The target is a carrier domain-containing protein from Magnetococcaceae.

Target sequence: MQQATIAAILAEAITELNRQLPAESRLQSQDSETILVGEGGVLDSLSLITLFVAVEEQLQEQLDLSLSLLDAMADEGNMAHFHTLGRLTQWLVEQA

Starting binder: QTVKEFFIDFLENMIEEFEDENDEEIVKFLKKVLEAVLNADGDLGEDIIKYLRRAYKMFRALLRKKKQ

A model of the two together, with the target as the first chain:
């Protein structure tokens, strides 16, 4: 139940992000291997932070979870969790 | 790739964004934060993270203004 909710939150956040991006800058896939942060990724840092803002808002609204993705990202030990969509999804499930 | 590299890029792009908005006070603040991040030795300290939280709030406010 939490996994499905978190997957839906991420899917909606990506849809909203893509609406704000020019077509050539959009995420073209939403599978677990989709790169978010790091080598091979297409999102610039402002786009990533835009995504983080949307995800945080939905986590608070839907799960009453007050989680700062900025603070999590600021820790080198957490950086790997943000590498792909699948990694981020699993990490969020663990926080919920 | 690294936390420091990510936040340098974020701050540089924010500076460009707020320069286009002609918001001199925010640009001045962001340049100060960028300098602190560039000079950090190792992990970002709590003082730098506090400044990054402020920058994040400024960007969040900008996103909400553009959504109206």
């Amino acid at each position: 139940m939490q996994q499905a909710t978190i997957a839906a939150i991420l899917a909606e956040a990506i849809t909203e992000l893509n609406r704000q991006l020019p077509a050539e800058s959009r995420l073209q896939s939403q599978d677990s291997e989709t790169i978010l942060v790091g080598e091979g990724g297409v999102l610039d840092s402002l786009s990533l932070i835009t995504l983080f803002v949307a995800v945080e808002e939905q986590l608070q609204e839907q799960l009453d979870l007050s989680l700062s993705l900025l603070d999590a990202m600021a820790d080198e030990g957490n950086m790997a969790h943000f590498h792909t969509l699948g990694r981020l999804t699993q990490w969020l499930v663990e926080q919920a | 790739q690294t936390v420091k590299e990510f936040f340098i890029d974020f701050l540089e792009n924010m500076i460009e964004e707020f320069e286009d908005e002609n918001d001199e006070e925010i640009v001045k603040f962001l340049k100060k934060v960028l300098e602190a991040v560039l000079n950090a030795d190792g992990d970002l300290g709590e003082d730098i993270i506090k400044y990054l939280r402020r920058a994040y709030k400024m960007f969040r406010a900008l996103l909400r203004k553009k959504k109206q």

All structures and outcomes here are computed rather than measured, with each effect inferred by comparing predicted interfaces.

## Mutant 1

Problem: How do I49V and Y56H, both in binder helix 3, affect the starting design?

Solution: The mutant ranks higher and becomes the reference, the design that further edits build on and are judged against. Binder residue 49 shifts from target A74 to L70 and D71. The smaller H56 still lies against target I49 and V53, but hydrogen-bonds to T50 instead of E56. Neither edit can be credited alone.

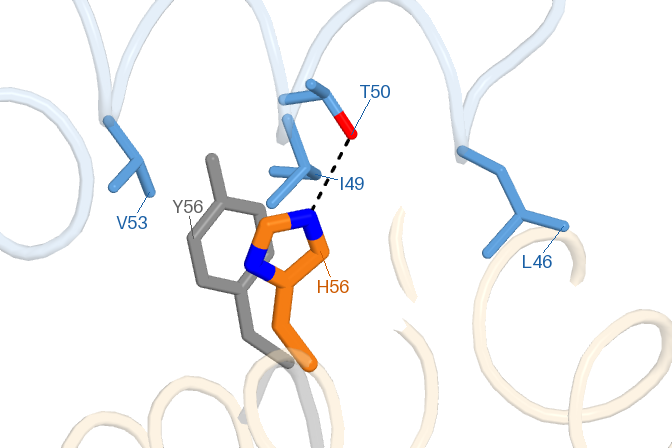
Y56H near target L46, I49, T50 and V53, with the old binder overlaid on the new pose (old side chain gray, new orange, target blue). Throughout, dashed lines are the polar contacts of just the one model drawn; the description keeps to bonds found in a majority of the models.

## Mutant 2

Problem: What follows from L44M in a binder loop and R53K in helix 3?

Solution: The pair ranks far lower. M44 still touches target A74 but loses the backbone hydrogen bond to it. K53 keeps target S68 and L70 but, despite its positive charge, lacks arginine's salt bridge to E56. Either loss could matter.

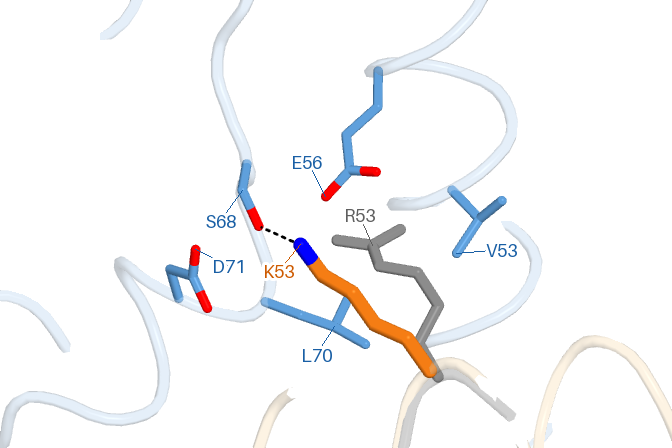
R53K beside target E56, S68 and L70.

## Mutant 3

Problem: How does the binder fare with D9E in helix 1 and L44F in the loop?

Solution: It underperforms badly in silico. The longer E9 no longer hydrogen-bonds to target S45. F44 only grazes target A74 and loses the backbone bond, perhaps because its ring fits poorly there.

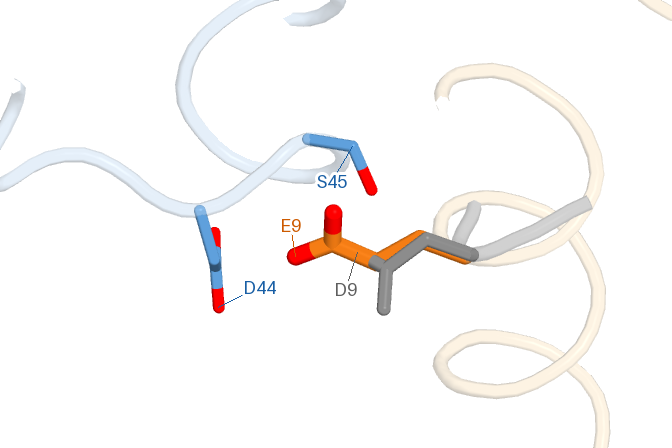
D9E beside target D44 and S45.

## Mutant 4

Problem: What happens when F10D in helix 1 joins E46Q and R53G in helix 3?

Solution: These edits are predicted to be very harmful, and the binder cannot be placed reliably. In the reference, F10 covers target L46 and I49, a greasy patch ill suited to aspartate. Glycine also removes the side chain that pairs with target E56, whereas binder E46 had little contact to lose.

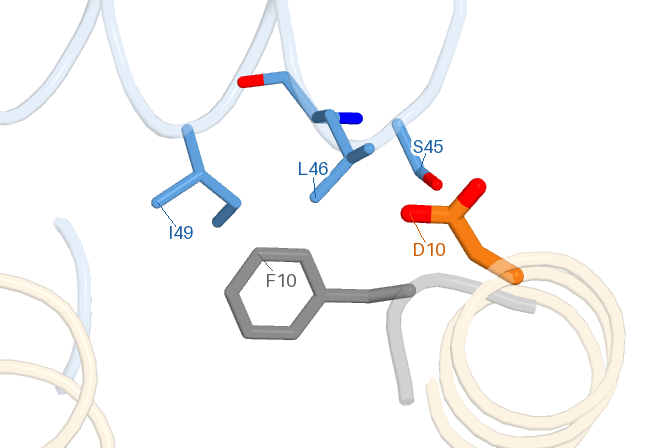
F10D overlaid on the reference pose, near target S45, L46 and I49.

## Mutant 5

Problem: Where does a mutant with loop edit L44I and helix 3 edits H56L and R60Q rank?

Solution: Far lower than the reference. I44 preserves the contacts with target A74. L56 stays against target I49 and V53 but cannot hydrogen-bond to T50, and Q60 drops the bond to target Q20. The lost polar contacts make the helix edits the likelier cause.

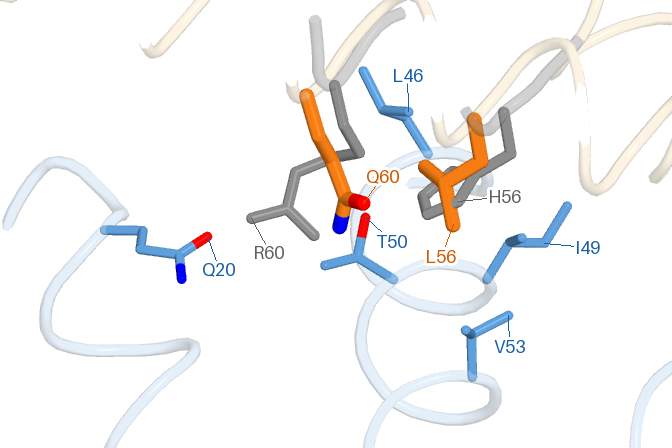
H56L and R60Q with target Q20, I49, T50 and V53.

## Mutant 6

Problem: What do V3W and F7L in helix 1 do together with H56N in helix 3?

Solution: The mutant ranks much lower, with no trustworthy binding geometry. Tryptophan may crowd the site V3 occupies by target A74 and M79. Leucine may cover target I49 and M73 less fully than F7, and asparagine lacks the ring H56 rests on the target. Their effects cannot be separated.

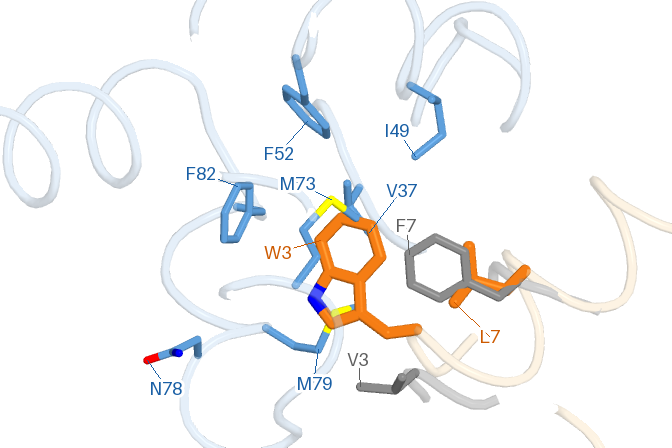
V3W and F7L overlaid on the reference pose, near target I49, M73 and M79.

## Mutant 7

Problem: What is the effect of T2K near the binder's N-terminus, F10N in helix 1 and F59Y in helix 3?

Solution: Together they are predicted to be strongly harmful. K2 gains a backbone hydrogen bond with target E76, and Y59 still meets target L46. However, the small, polar N10 loses target L46 and I49, and neighbouring binder F7 loses target M73. Reduced hydrophobic packing is a plausible cause.

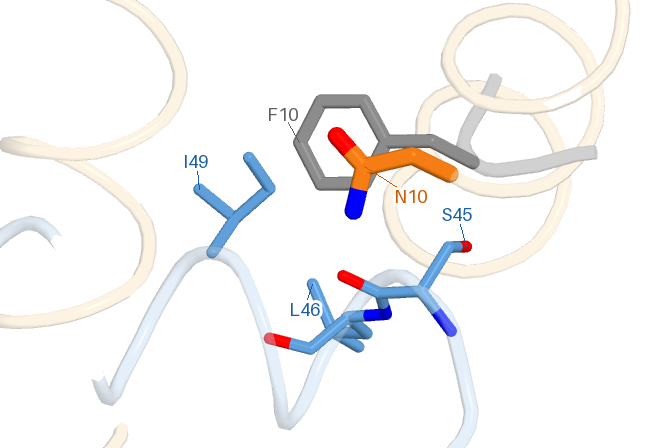
F10N facing target S45, L46 and I49.

## Mutant 8

Problem: How does N13I alone, in helix 1, compare with the reference?

Solution: It outperforms the reference in silico and is carried forward. N13 touched target L46, while I13 touches both L46 and D44. A branched hydrocarbon probably suits the target's leucine better than an amide does, even though binder M14 loses its contact there.

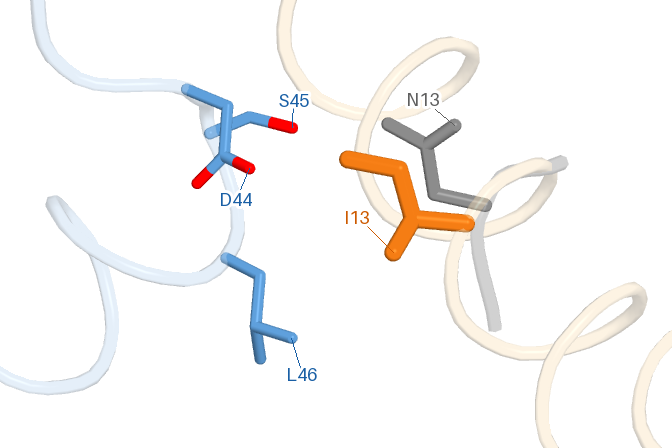
N13I beside target D44, S45 and L46.

## Mutant 9

Problem: What does V49F do in binder helix 3?

Solution: This edit alone ranks far lower and leaves the binder's placement uncertain. V49 nestles against target L70 and D71, where there is probably too little room for an aromatic ring.

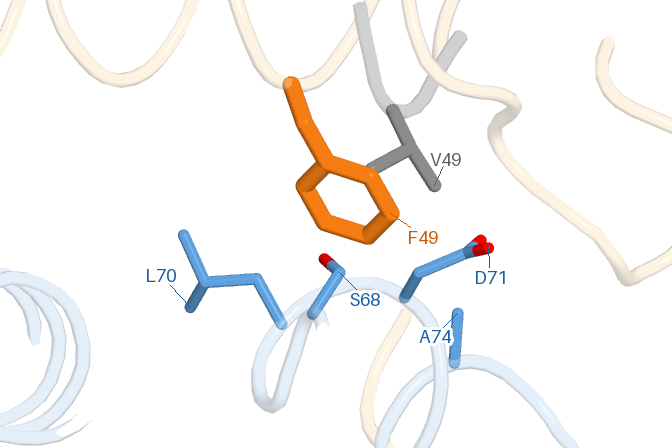
V49F near target S68, L70, D71 and A74.

## Mutant 10

Problem: How do V3I in helix 1 and D43N in the loop fare?

Solution: They underperform by a wide margin in silico. I3 touches the same target residues as valine but loses the backbone hydrogen bond with E76. N43 removes a negative charge near target D75, which might seem useful, yet it only skims that region and no longer bonds to the E76 backbone.

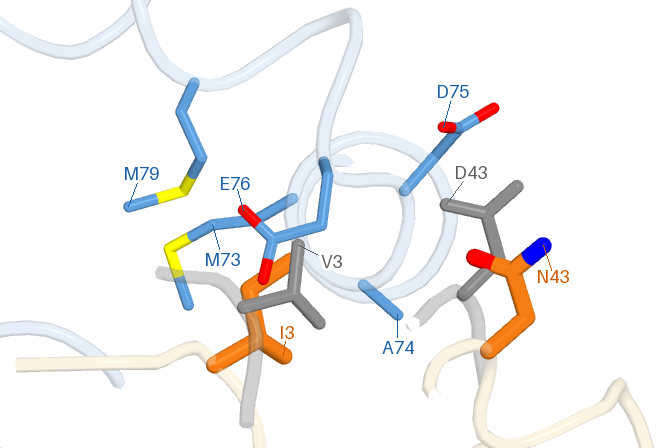
V3I and D43N with target A74, D75, E76 and M79.

## Mutant 11

Problem: What comes of combining F7M and F10W in helix 1 with loop edit D43E?

Solution: The combination ranks much lower, and no dependable complex emerges. Both original phenylalanines rest on target I49, and their replacements remain hydrophobic, so shape may matter here. The longer E43 could also disturb the bond to the backbone of target E76.

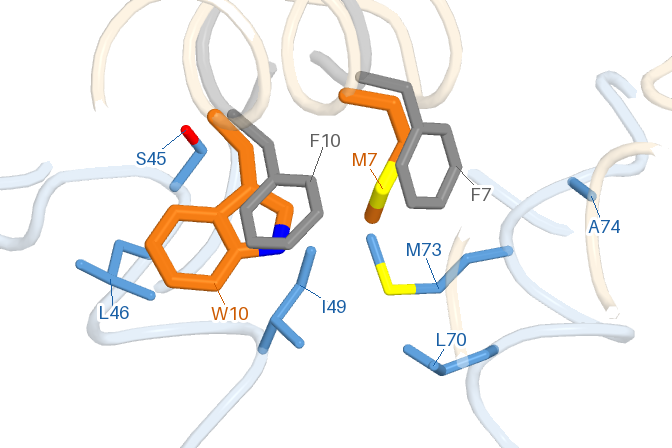
F10W and F7M overlaid on the reference pose, near target L46, I49 and M73.

## Mutant 12

Problem: How does the binder respond to F10K in helix 1 and V49S in helix 3?

Solution: The pair is predicted to be severely harmful, leaving the new contacts unresolved. Lysine would bring a charge to target L46 and I49, and serine would offer target L70 less nonpolar surface than valine.

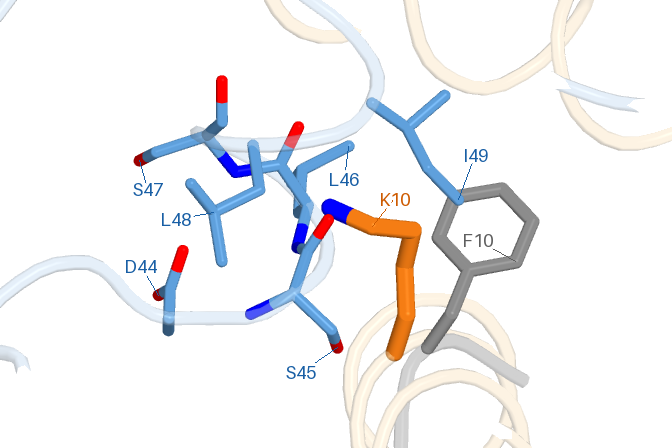
F10K overlaid on the reference pose, near target S45, L46 and I49.

## Mutant 13

Problem: Where do I13V in helix 1 and D43N in the loop leave the design?

Solution: It ranks far lower. One carbon shorter, V13 no longer reaches target D44 or L46 consistently. This time N43 keeps its contacts with target D75 and E76, which points toward position 13. Still, both mutants carrying D43N underperform, so that edit may contribute.

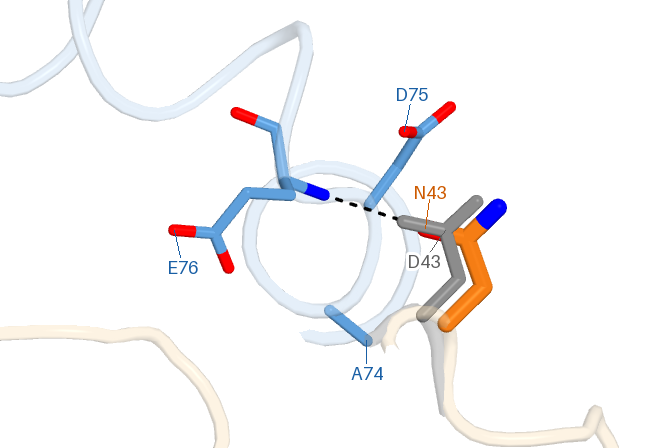
D43N beside target A74, D75 and E76.

## Mutant 14

Problem: What does the loop edit L44I do by itself?

Solution: It is predicted to be harmless, ranking about level with the reference, which keeps L44. Both isomers touch target A74 and make the backbone hydrogen bond that methionine and phenylalanine lost. This supports attributing mutant 5's drop to H56L, R60Q or both.

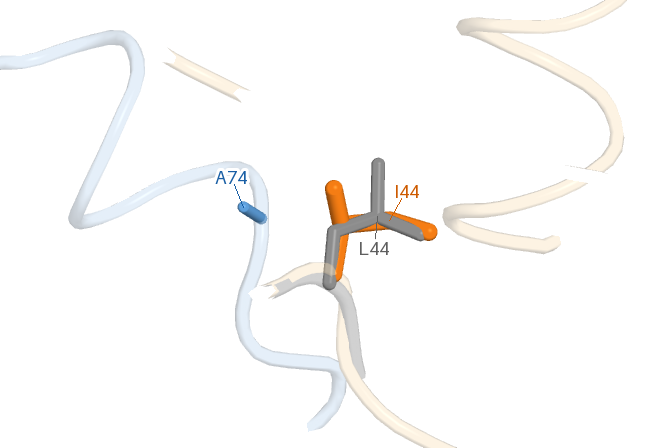
L44I beside target A74.

## Mutant 15

Problem: How does F10V, in helix 1, rank on its own?

Solution: It ranks lower. V10 still touches target S45, L46 and I49, and binder M14 regains target L46, but the backbone hydrogen bond with S45 disappears. Valine probably fills this patch less completely than a phenyl ring.

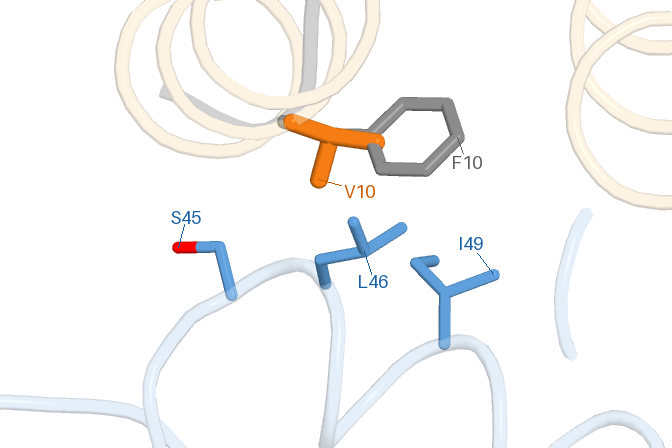
F10V facing target S45, L46 and I49.

## Mutant 16

Problem: What results from E17K in helix 1 with R60M and R64A in helix 3?

Solution: The edits are predicted to be helpful, and all are kept. M60 trades arginine's hydrogen bond to target Q20 for packing against T50. K17 just brushes target L46, and binder position 64 has no lasting contact before or after. Methionine's packing may explain the gain, but it is not tested alone.

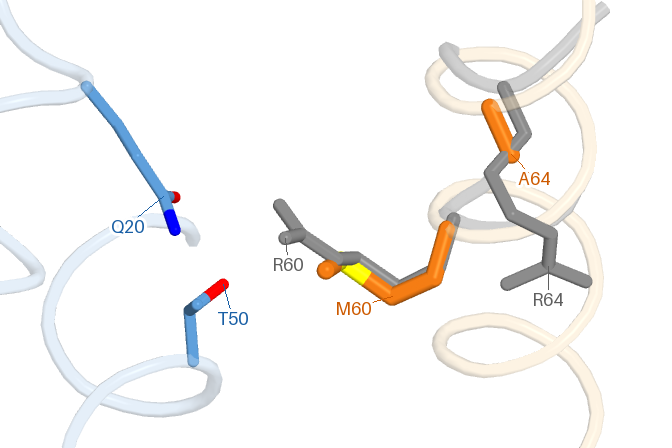
R60M and R64A with target Q20 and T50.

## What this target wants

The best design carries N13I, E17K, I49V, Y56H, R60M and R64A. It ranks far higher than the start, with a confidently predicted interface.

Final binder: QTVKEFFIDFLEIMIEKFEDENDEEIVKFLKKVLEAVLNADGDLGEDIVKYLRRAHKMFMALLAKKKQ

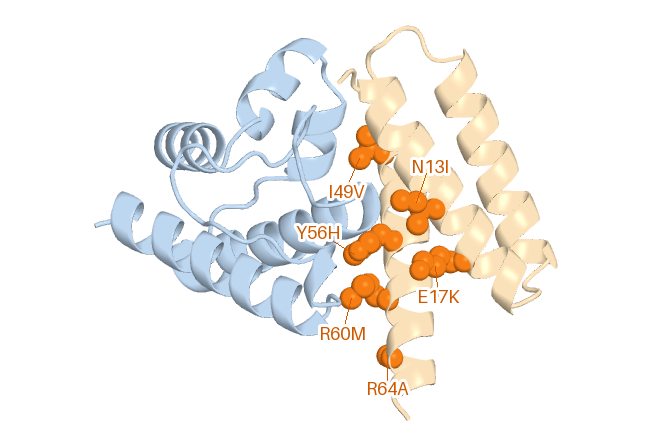
The final complex, with the target pale blue, the binder pale orange and side chains that differ from the start as orange spheres.

The predictions favor a hydrophobic face on binder helix 1, with F6, F7 and F10 covering the target surface around L46, I49 and M73, and I13 extending it toward D44. Phenylalanine outranks valine at position 10, and every combination that replaces it ranks far lower. Binder D9 adds a hydrogen bond to target S45.

Along target A74 to E76, the favored binder residues are V3, D43 and leucine or isoleucine at 44, each combining packing with a hydrogen bond involving backbone. On helix 3, the preferred design has a compact V49 by target L70, R53 paired with target E56, and H56 and M60 meeting target T50.

The predictions argue most directly against a ring at binder position 49. With less certainty, since the evidence comes from combined edits, they also discourage polar or charged residues at 10, shortening I13, aromatic bulk at 3 or 44, and giving up the polar contacts of D9, D43, R53 or H56.